The target was the pyridoxamine 5'-phosphate oxidase putative domain-containing protein from a Rhodospirillaceae bacterium.

Target sequence: MPDSDQSVTPGAMSETQLMKFLARGEVCRVSCLDDDGWPYAAPVWHAYEDGGLYLVGREEARWAHYMSRNPQVFACIDTVVEPNKVLIKGLAEIIETPNIGGKWVPIARRMATRYLGPDGPTYLEPTMNDPRWLIFIRPESIKTWTGNFSRLQ

Starting nanobody, numbered sequentially along the chain: QVQLVESGGGLVQAGGSLRLSCAASGRISENSYIGWFRQAPGKEREFVAVVKQSNGSTDYAHSVKGRFTISRDNAKNTVYLQMNSLKPEDTAVYYCAVLEDDDGPGLKQYWGQGTQVTVSS

Co-folded model of the target and the binder:
């Protein structure tokens, strides 16, 4: 009979660890290039689905406008206390330009549940008449790190 | 650090009217929505009405359209909910909320403590 201990050695995340970590609602720090070629970074909600990151942005979001002009992006998702991080180099794809009621709606509702809890979609509802971008970051590489803290529970 | 204080709740007969007030203190961004949610016993909290700070546009839950009117006194950072043609189904605790939808990490929210509205049949 296997007597396997659930020890977590520091290093790259397994696929299971990665999916669990990305489901936790840690803030994504996405960076892109502004029109002058300087890095621009913004904290955003994300949804890791279909092998990449969905982002939903207000019509005025500067990061969405920059990504529409230069798709090279980098995303960092980490924690303050736990030694966990996910680094994504990728290309932004504009799935939808700003609209009301488009494909971004069910994604934004899932984000609201994850970041705000079961009542999140209710709190999002008053904002749904403001137009939104839907952007997908397709990874070219994903680098991960996890430490031993998770084995204590 | 936004603080919200509701007032104006009470007991009223069906068909009657009430006016709720929400006084907001602290800094409220121009990208905020100020409005009302309600929660009846044993039910989930639901959206009632909202006004967008930047342009004054309003939105209402279908169940209150035509009966409730949200308005804002810009000088006093106060939002009002005029509730007409009240029904027993409107009985709930009414919460004032500020919802901030900006470029940052999603929706920020601030809540008042609520005011009871009871509509008797």
């Amino acid at each position: 009979m296997p007597d396997s201990d659930q020890s977590v050695t520091p290093g790259a995340m397994s696929e299971t660890q990665l999916m669990k970590f990305l489901a936790r609602g840690e803030v994504c720090r996405v960076s892109c290039l502004d029109d002058d070629g300087w890095p621009y970074a913004a904290p955003v909600w994300h949804a890791y689905e279909d092998g990449g990151l969905y982002l939903v942005g207000r019509e005025e979001a500067r990061w969405a406008h920059y990504m529409s002009r230069n798709p090279q992006v980098f995303a960092c998702i980490d924690t303050v206390v736990e030694p966990n991080k996910v680094l994504i180099k990728g290309l932004a794809e504009i799935i939808e330009t700003p609209n009301i009621g488009g494909k971004w709606v069910p994604i934004a509702r899932r984000m609201a549940t994850r970041y705000l809890g079961p009542d999140g979609p209710t709190y999002l509802e008053p904002t749904m008449n403001d137009p939104r971008w839907l952007i997908f970051i397709r990874p070219e590489s994903i680098k991960t790190w996890t430490g031993n803290f998770s084995r204590l529970q | 650090q936004v603080q919200l204080v509701e007032s104006g709740g009470g007991l009223v007969q069906a068909g009657g009217s009430l006016r709720l007030s929400c006084a907001a203190s602290g800094r409220i961004s121009e990208n905020s929505y100020i409005g009302w949610f309600r929660q009846a016993p044993g039910k989930e909290r639901e959206f009632v009405a909202v006004v967008k700070q930047s342009n004054g546009s309003t939105d209402y839950a279908h169940s209150v359209k035509g009966r409730f009117t949200i308005s804002r006194d810009n000088a006093k950072n106060t939002v009002y909910l005029q509730m007409n043609s009240l029904k027993p189904e409107d009985t709930a605790v009414y919460y004032c909320a500020v919802l901030e939808d900006d470029d940052g990490p999603g929706l920020k929210q601030y809540w008042g403590q609520g005011t009871q509205v009871t509509v008797s049949s």

All structures and binding outcomes here are computed predictions, with no affinity measurements behind them.

## Design 1

D101W+P105Q, in the binder's CDR3, decreased predicted affinity. In the starting design, binder D101 formed a salt bridge with target R132 and a backbone hydrogen bond to target R58, while binder P105 rested against target V27 and P43. The variant could not be placed reliably. Losing the charge pair or the proline's packing may have contributed, and the starting design remained the parent sequence.

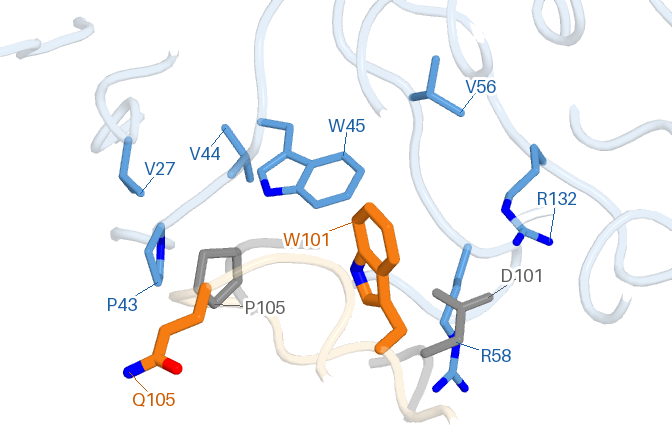
D101W+P105Q overlaid on the earlier pose, with old side chains in gray, new ones in orange and target residues, including P43, R58 and R132, in blue. Throughout, dashed lines are the polar contacts of just the one model drawn; the text follows the consensus of the predictions, so the two can differ.

## Design 2

V50A+G104V left predicted affinity essentially unchanged. Binder A50 in CDR2 still met target P126, and V104 in CDR3 packed against target P43, V44 and W45, where glycine had offered little. However, binder P105 lost its contact with target V27 and its backbone hydrogen bond to target W45. Gains and losses may have canceled, and neither substitution was kept.

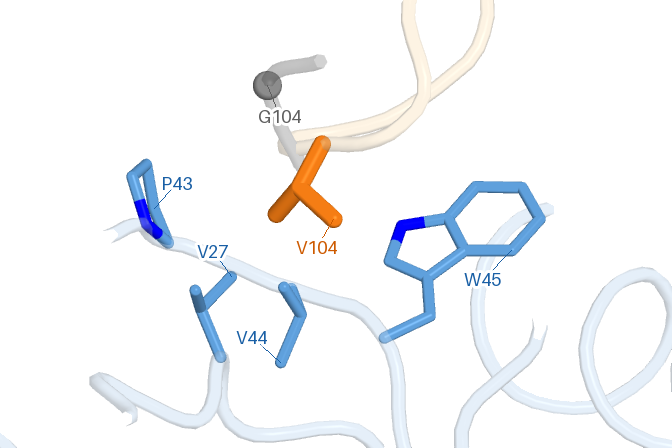
G104V beside target V27, P43, V44 and W45.

## Design 3

G104A+G106I was predicted to boost binding. Both CDR3 glycines had only grazed the target, whereas A104 packed against target P43 and I106 against target W45. Binder K52 also gained packing on target D130. The added nonpolar surface apparently outweighed the contacts lost by binder D103 and P105, and this design became the parent sequence.

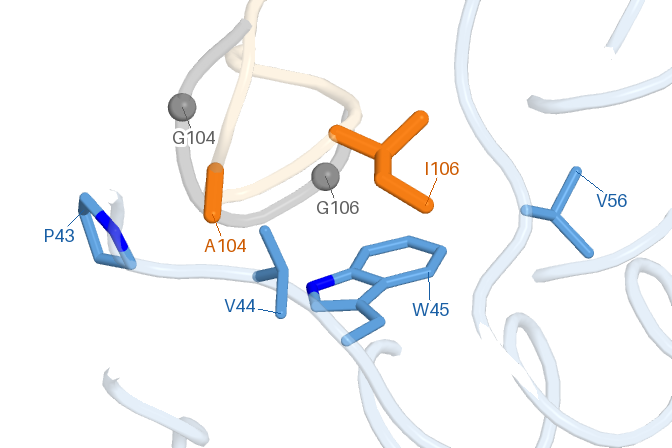
G104A+G106I with target P43, V44, W45 and V56.

## Design 4

Predicted affinity increased with D101E+D102E+P105L, all in CDR3. The proline had packed only on target W45, but leucine also reached target V56, A108 and L124. It formed a backbone-to-backbone hydrogen bond with V56 as well, and unlike proline it has an amide hydrogen to donate.

Binder E101 kept the salt bridge to target R132, while binder E102 and D103 gained backbone hydrogen bonds to target R58, with D103 adding a salt bridge. Both nonpolar packing and charge pairing plausibly helped. All three substitutions entered the parent sequence.

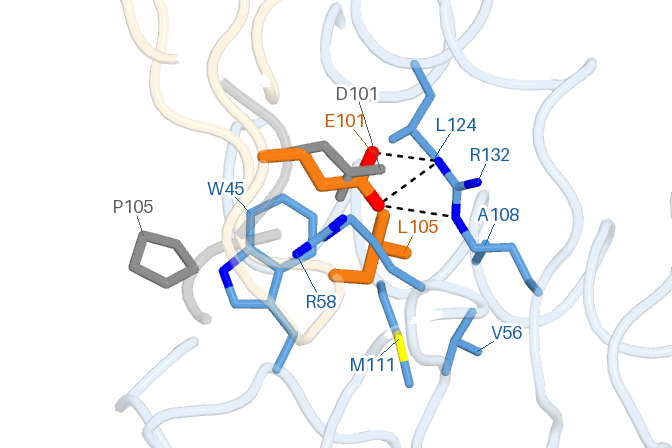
P105L and D101E near target W45, V56, R58, L124 and R132, with the old binder overlaid on the new pose.

## Design 5

Y33G+L105D was far inferior to the parent sequence by the score, and was discarded. Binder Y33 in CDR1 had packed against target T127 and D130 and hydrogen-bonded to the latter. Glycine removed that side chain, while aspartate introduced a charge where binder L105 had met nonpolar target residues. Either could explain why no dependable complex was modelled.

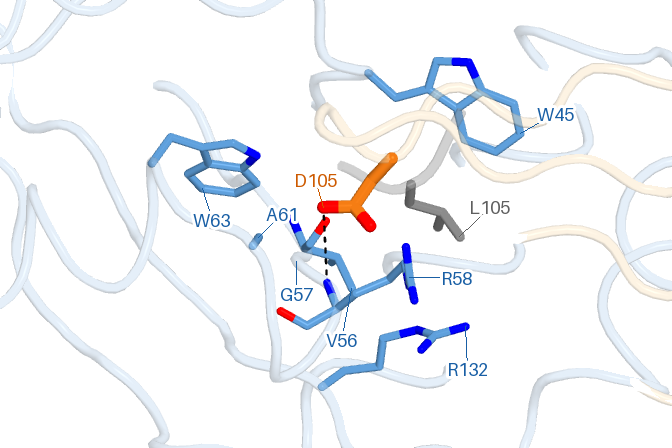
L105D with target W45, V56, R58 and W63.

## Design 6

A104I+I106L was predicted to diminish binding. Binder position 104 exchanged target V44 and W63 for P43, and position 106 kept target W45 but lost P43 and V44. The backbone hydrogen bonds from binder D103 to target R58 and from binder L105 to target V56 also disappeared. Both substitutions were nonpolar, which suggested a problem of shape. The parent sequence was retained.

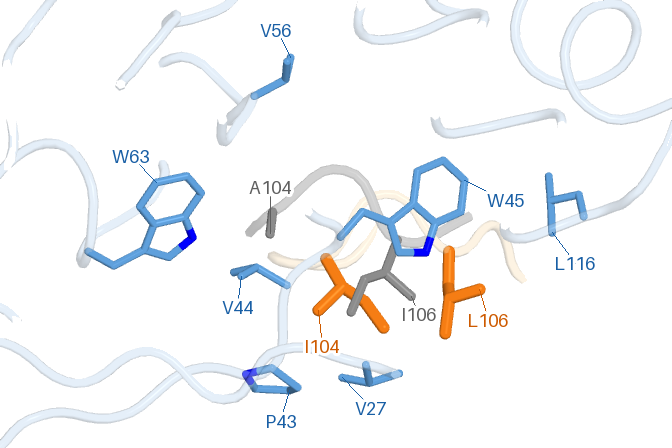
A104I+I106L beside target P43, V44, W45 and W63.

## Design 7

With D103R+A104M+L105H, predicted affinity decreased sharply. Binder R103 touched target P43 but lost the aspartate's salt bridge and backbone bond to target R58. Binder M104 made little contact, H105 retained only target W45, and neighboring I106 and L107 also lost packing. Charge reversal and a poorer nonpolar fit probably loosened the loop, and the design was set aside.

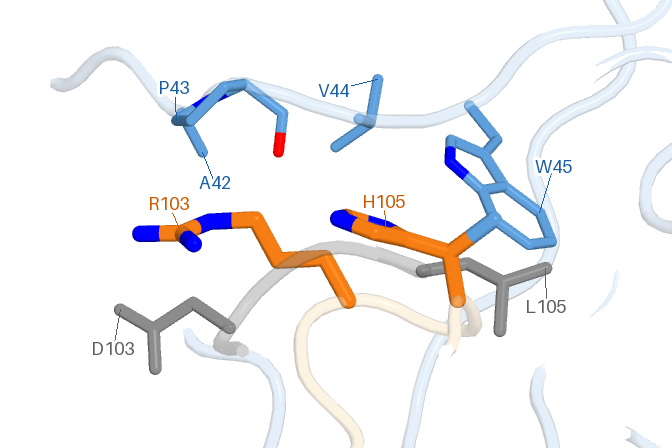
L105H and D103R near target A42, P43, V44 and W45, with the old binder overlaid on the new pose.

## Design 8

Y33S+L105W+I106L was predicted to diminish binding greatly, and no reliable binding geometry emerged. Serine kept a hydroxyl at binder position 33 but lacked the ring that had lain against target T127 and D130. Tryptophan may have been too bulky for the leucine's site among target W45, V56, A108 and L124. The individual effects were unresolved, and the parent sequence stood.

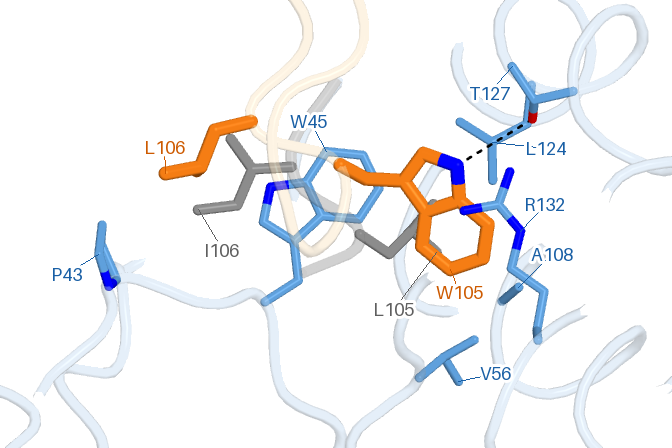
L105W+I106L with target P43, W45, V56, A108 and L124.

## Design 9

N31H+Y33A+V50P was much inferior by the score and was dropped. It replaced two binder CDR1 residues that had made hydrogen bonds, N31 to target R58 and Y33 to target D130, along with V50, which had contacted target P126. Proline may also have distorted the strand at the base of CDR2, although the modelled complex was too uncertain to establish a cause.

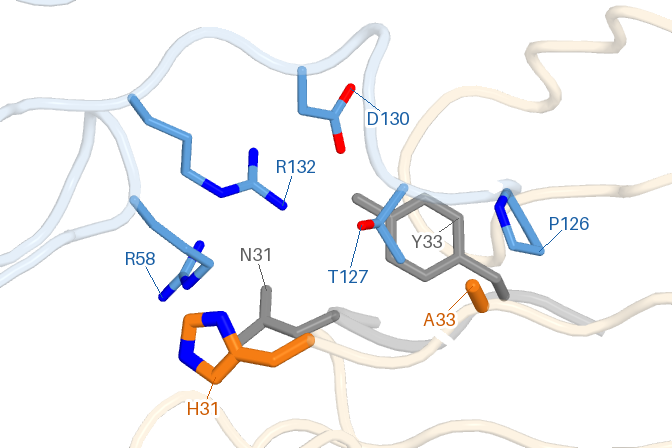
Y33A and N31H overlaid on the earlier pose, near target R58, T127 and D130.

## Design 10

Y33K+L99D+I106S caused a large decrease in predicted affinity. Besides removing the tyrosine ring, it put polar groups at two binder CDR3 positions that had supplied nonpolar packing: L99 against target P126, and I106 against target P43, V44 and W45. That combined loss may explain why the binder could not be positioned with confidence. Nothing was carried forward.

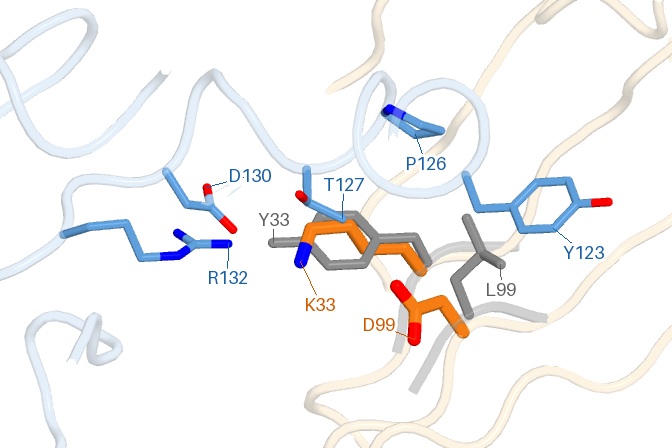
Y33K and L99D overlaid on the earlier pose, near target Y123, P126, T127 and D130.

## Design 11

E30S+E102D+L107E was superior by the score and became the parent sequence. The restored binder D102 formed a salt bridge with target R58, while binder D103 left that arginine and gained packing on target A42 and P43. Binder Y33 added a hydrogen bond to target R132, and N31 lost its bond to target R58.

Binder position 30 made no consistent contact before or after. E107 gave up the leucine's packing on target W45, L116, Y123 and L124, so the contacts explained the improvement only in part.

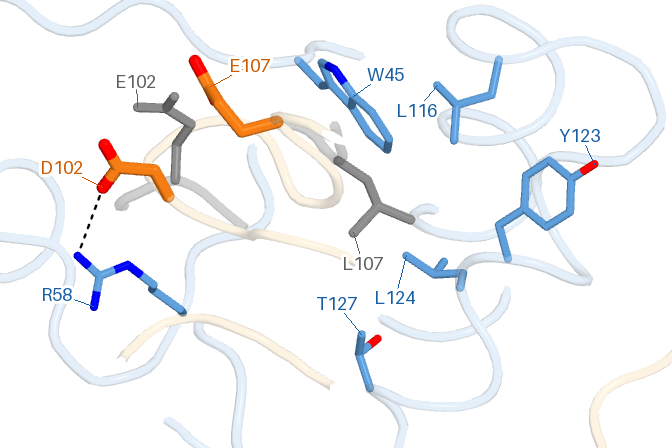
L107E and E102D with target W45, R58, L116, Y123 and L124.

## Design 12

Predicted affinity increased with S54R+K108R. Neither original binder residue had a persistent target contact. R108 in CDR3 still had none, and R54 in CDR2 lay near target R58, a normally unfavorable pairing of like charges. The contacts did not account for the gain. Both substitutions were added to the parent sequence.

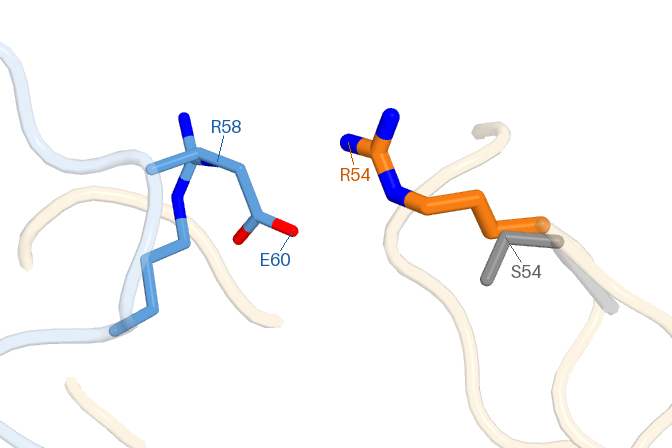
S54R near target R58 and E60.

## Design 13

D59Q+D103V+A104V was predicted to diminish binding severely and was not adopted. Binder D59 in CDR2 had hydrogen-bonded to target N129, D103 to target W63, and A104 had packed on target W45. Valine at 103 could not supply a side-chain hydrogen bond, and two adjacent branched residues may have constrained the loop. No trustworthy complex was obtained to check this.

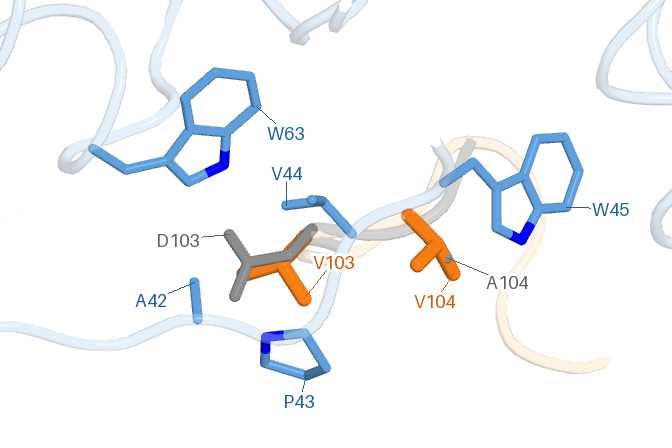
D103V and A104V beside target A42, P43, W45 and W63.

## Design 14

By the score, Y33R+V50P was far inferior. Binder R33 formed a salt bridge with target D130 and still packed on target P126 and T127, but lacked the tyrosine's hydrogen bond to target R132. Binder P50 still touched target P126, while binder F37, K52 and E101 each lost a packing contact. The new charge pairs, including binder R54 with target E60, apparently could not compensate. The parent sequence was unchanged.

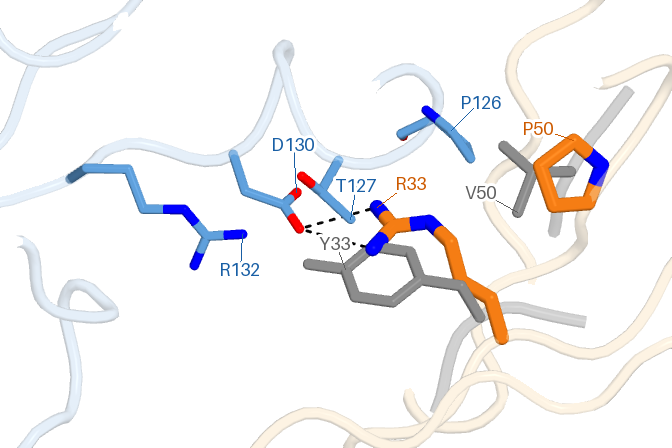
Y33R+V50P with target P126, T127, D130 and R132.

## Design 15

Predicted affinity decreased steeply with D103V+A104R+Q109W. Binder V103 lost the hydrogen bond to target W63 and most of the aspartate's packing, and R104 contacted target P43 instead of W45. Binder W109 gained packing on target Y123 and P126, but the binder shifted and its Y33 lost contact with target P126 and R132. The local gain seemed insufficient to offset the disruption, and the design was rejected.

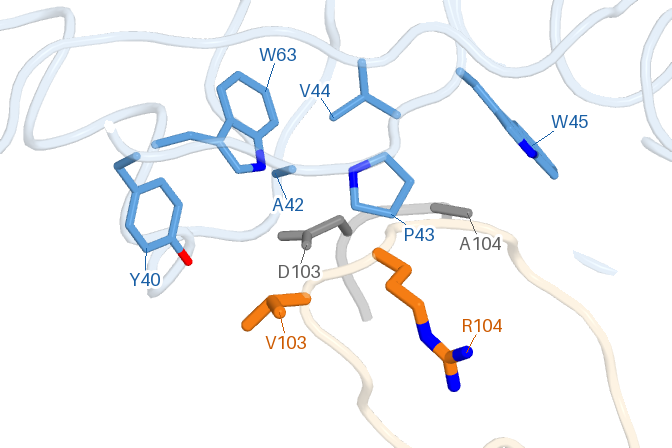
D103V and A104R near target Y40, A42, P43, W45 and W63.

## Design 16

Q53E+N55D had no appreciable effect on predicted affinity. These binder CDR2 positions made no lasting target contact as either amides or acids, so the added charges presumably had no partner. The parent sequence was kept.

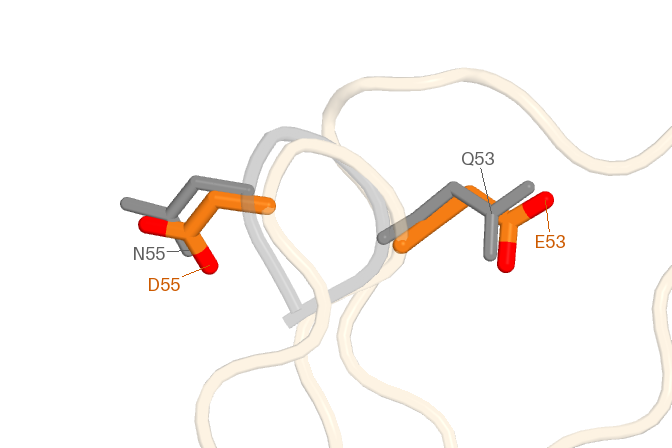
Q53E+N55D, with no target residue close enough to be drawn.

## Design 17

N31W+E101W+Q109V was predicted to diminish binding substantially. All three new binder side chains found packing: W31 on target R58 and E60, W101 on target R58, T127 and R132, and V109 on target Y123. However, the salt bridges from binder E101 to target R132 and from binder D102 to target R58 were lost, as was binder Y33's hydrogen bond to R132. Packing appeared to be a poor replacement for these polar interactions, and the substitutions were discarded.

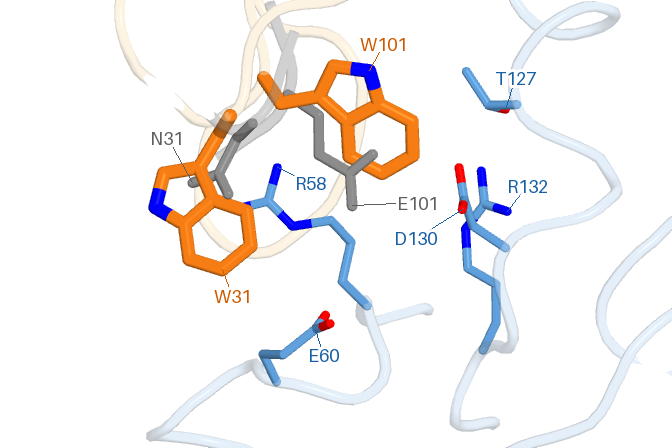
E101W and N31W with target R58, E60, T127, D130 and R132.

## Design 18

I34T+Q53E was comparable to the parent sequence by the score and did not replace it. Neither binder position, in CDR1 and CDR2 respectively, engaged the target consistently before or after. Binder L99 gained packing on target Y123 while binder L105 lost target L124, an apparently even exchange.

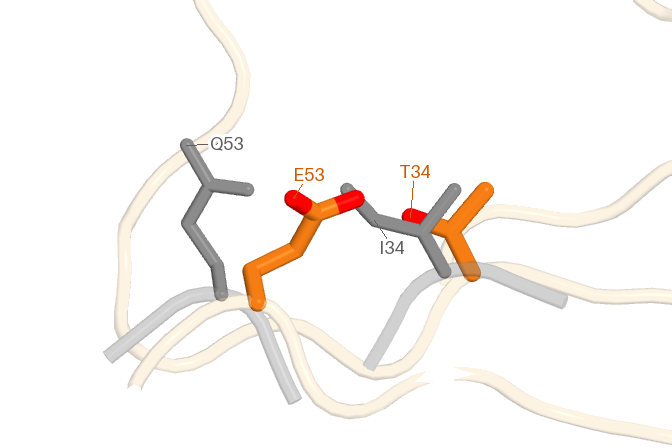
I34T+Q53E, with no target residue near enough to be shown.

## Final design and interface requirements

Design 12 was the best overall. It carried E30S+S54R+D101E+G104A+P105L+G106I+L107E+K108R and was far superior to the starting design by the score, although its predicted interface was only moderately confident.

Final sequence: QVQLVESGGGLVQAGGSLRLSCAASGRISSNSYIGWFRQAPGKEREFVAVVKQRNGSTDYAHSVKGRFTISRDNAKNTVYLQMNSLKPEDTAVYYCAVLEEDDALIERQYWGQGTQVTVSS

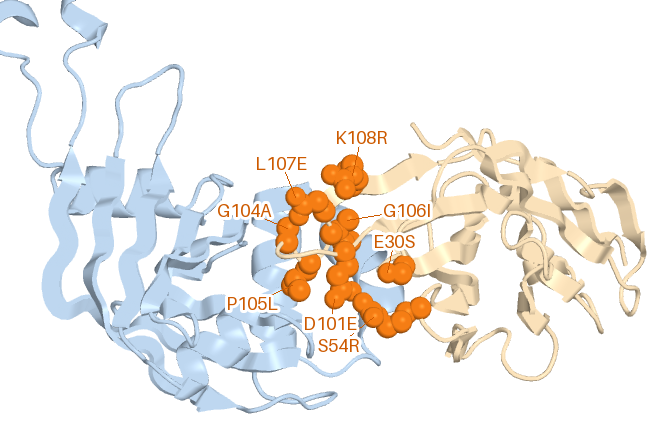
The final complex, with the target in pale blue, the binder in pale orange and side chains that differ from the start as orange spheres.

Because substitutions were always combined, preferences at single positions remained inferences. The predictions favored a nonpolar CDR3 segment around target W45, with a small alanine at binder position 104, leucine at 105 reaching target V56 and L124, and isoleucine at 106. In the final model, I106 covered the target residues once contacted by binder L107, including L116 and Y123.

They also favored acidic side chains just before this segment: binder E101 for target R132, D102 for target R58, and D103 for a hydrogen bond to target W63. Binder Y33 supplied both ring packing and hydrogen bonds at target P126, T127, D130 and R132, and every design replacing it was far inferior by the score. Binder framework residues F37, F47 and W111, never varied, covered the target helix from T122 to P126, while binder K52 and D59 met target D130 and N129.

The predictions argued against binder designs that removed Y33, lost the acid at 101 or 103, enlarged A104, placed polar or bulky aromatic residues at 105, or put proline at 50. Added packing was generally favored only when the hydrogen bonds and charge pairs around target R58, W63 and R132 were largely preserved.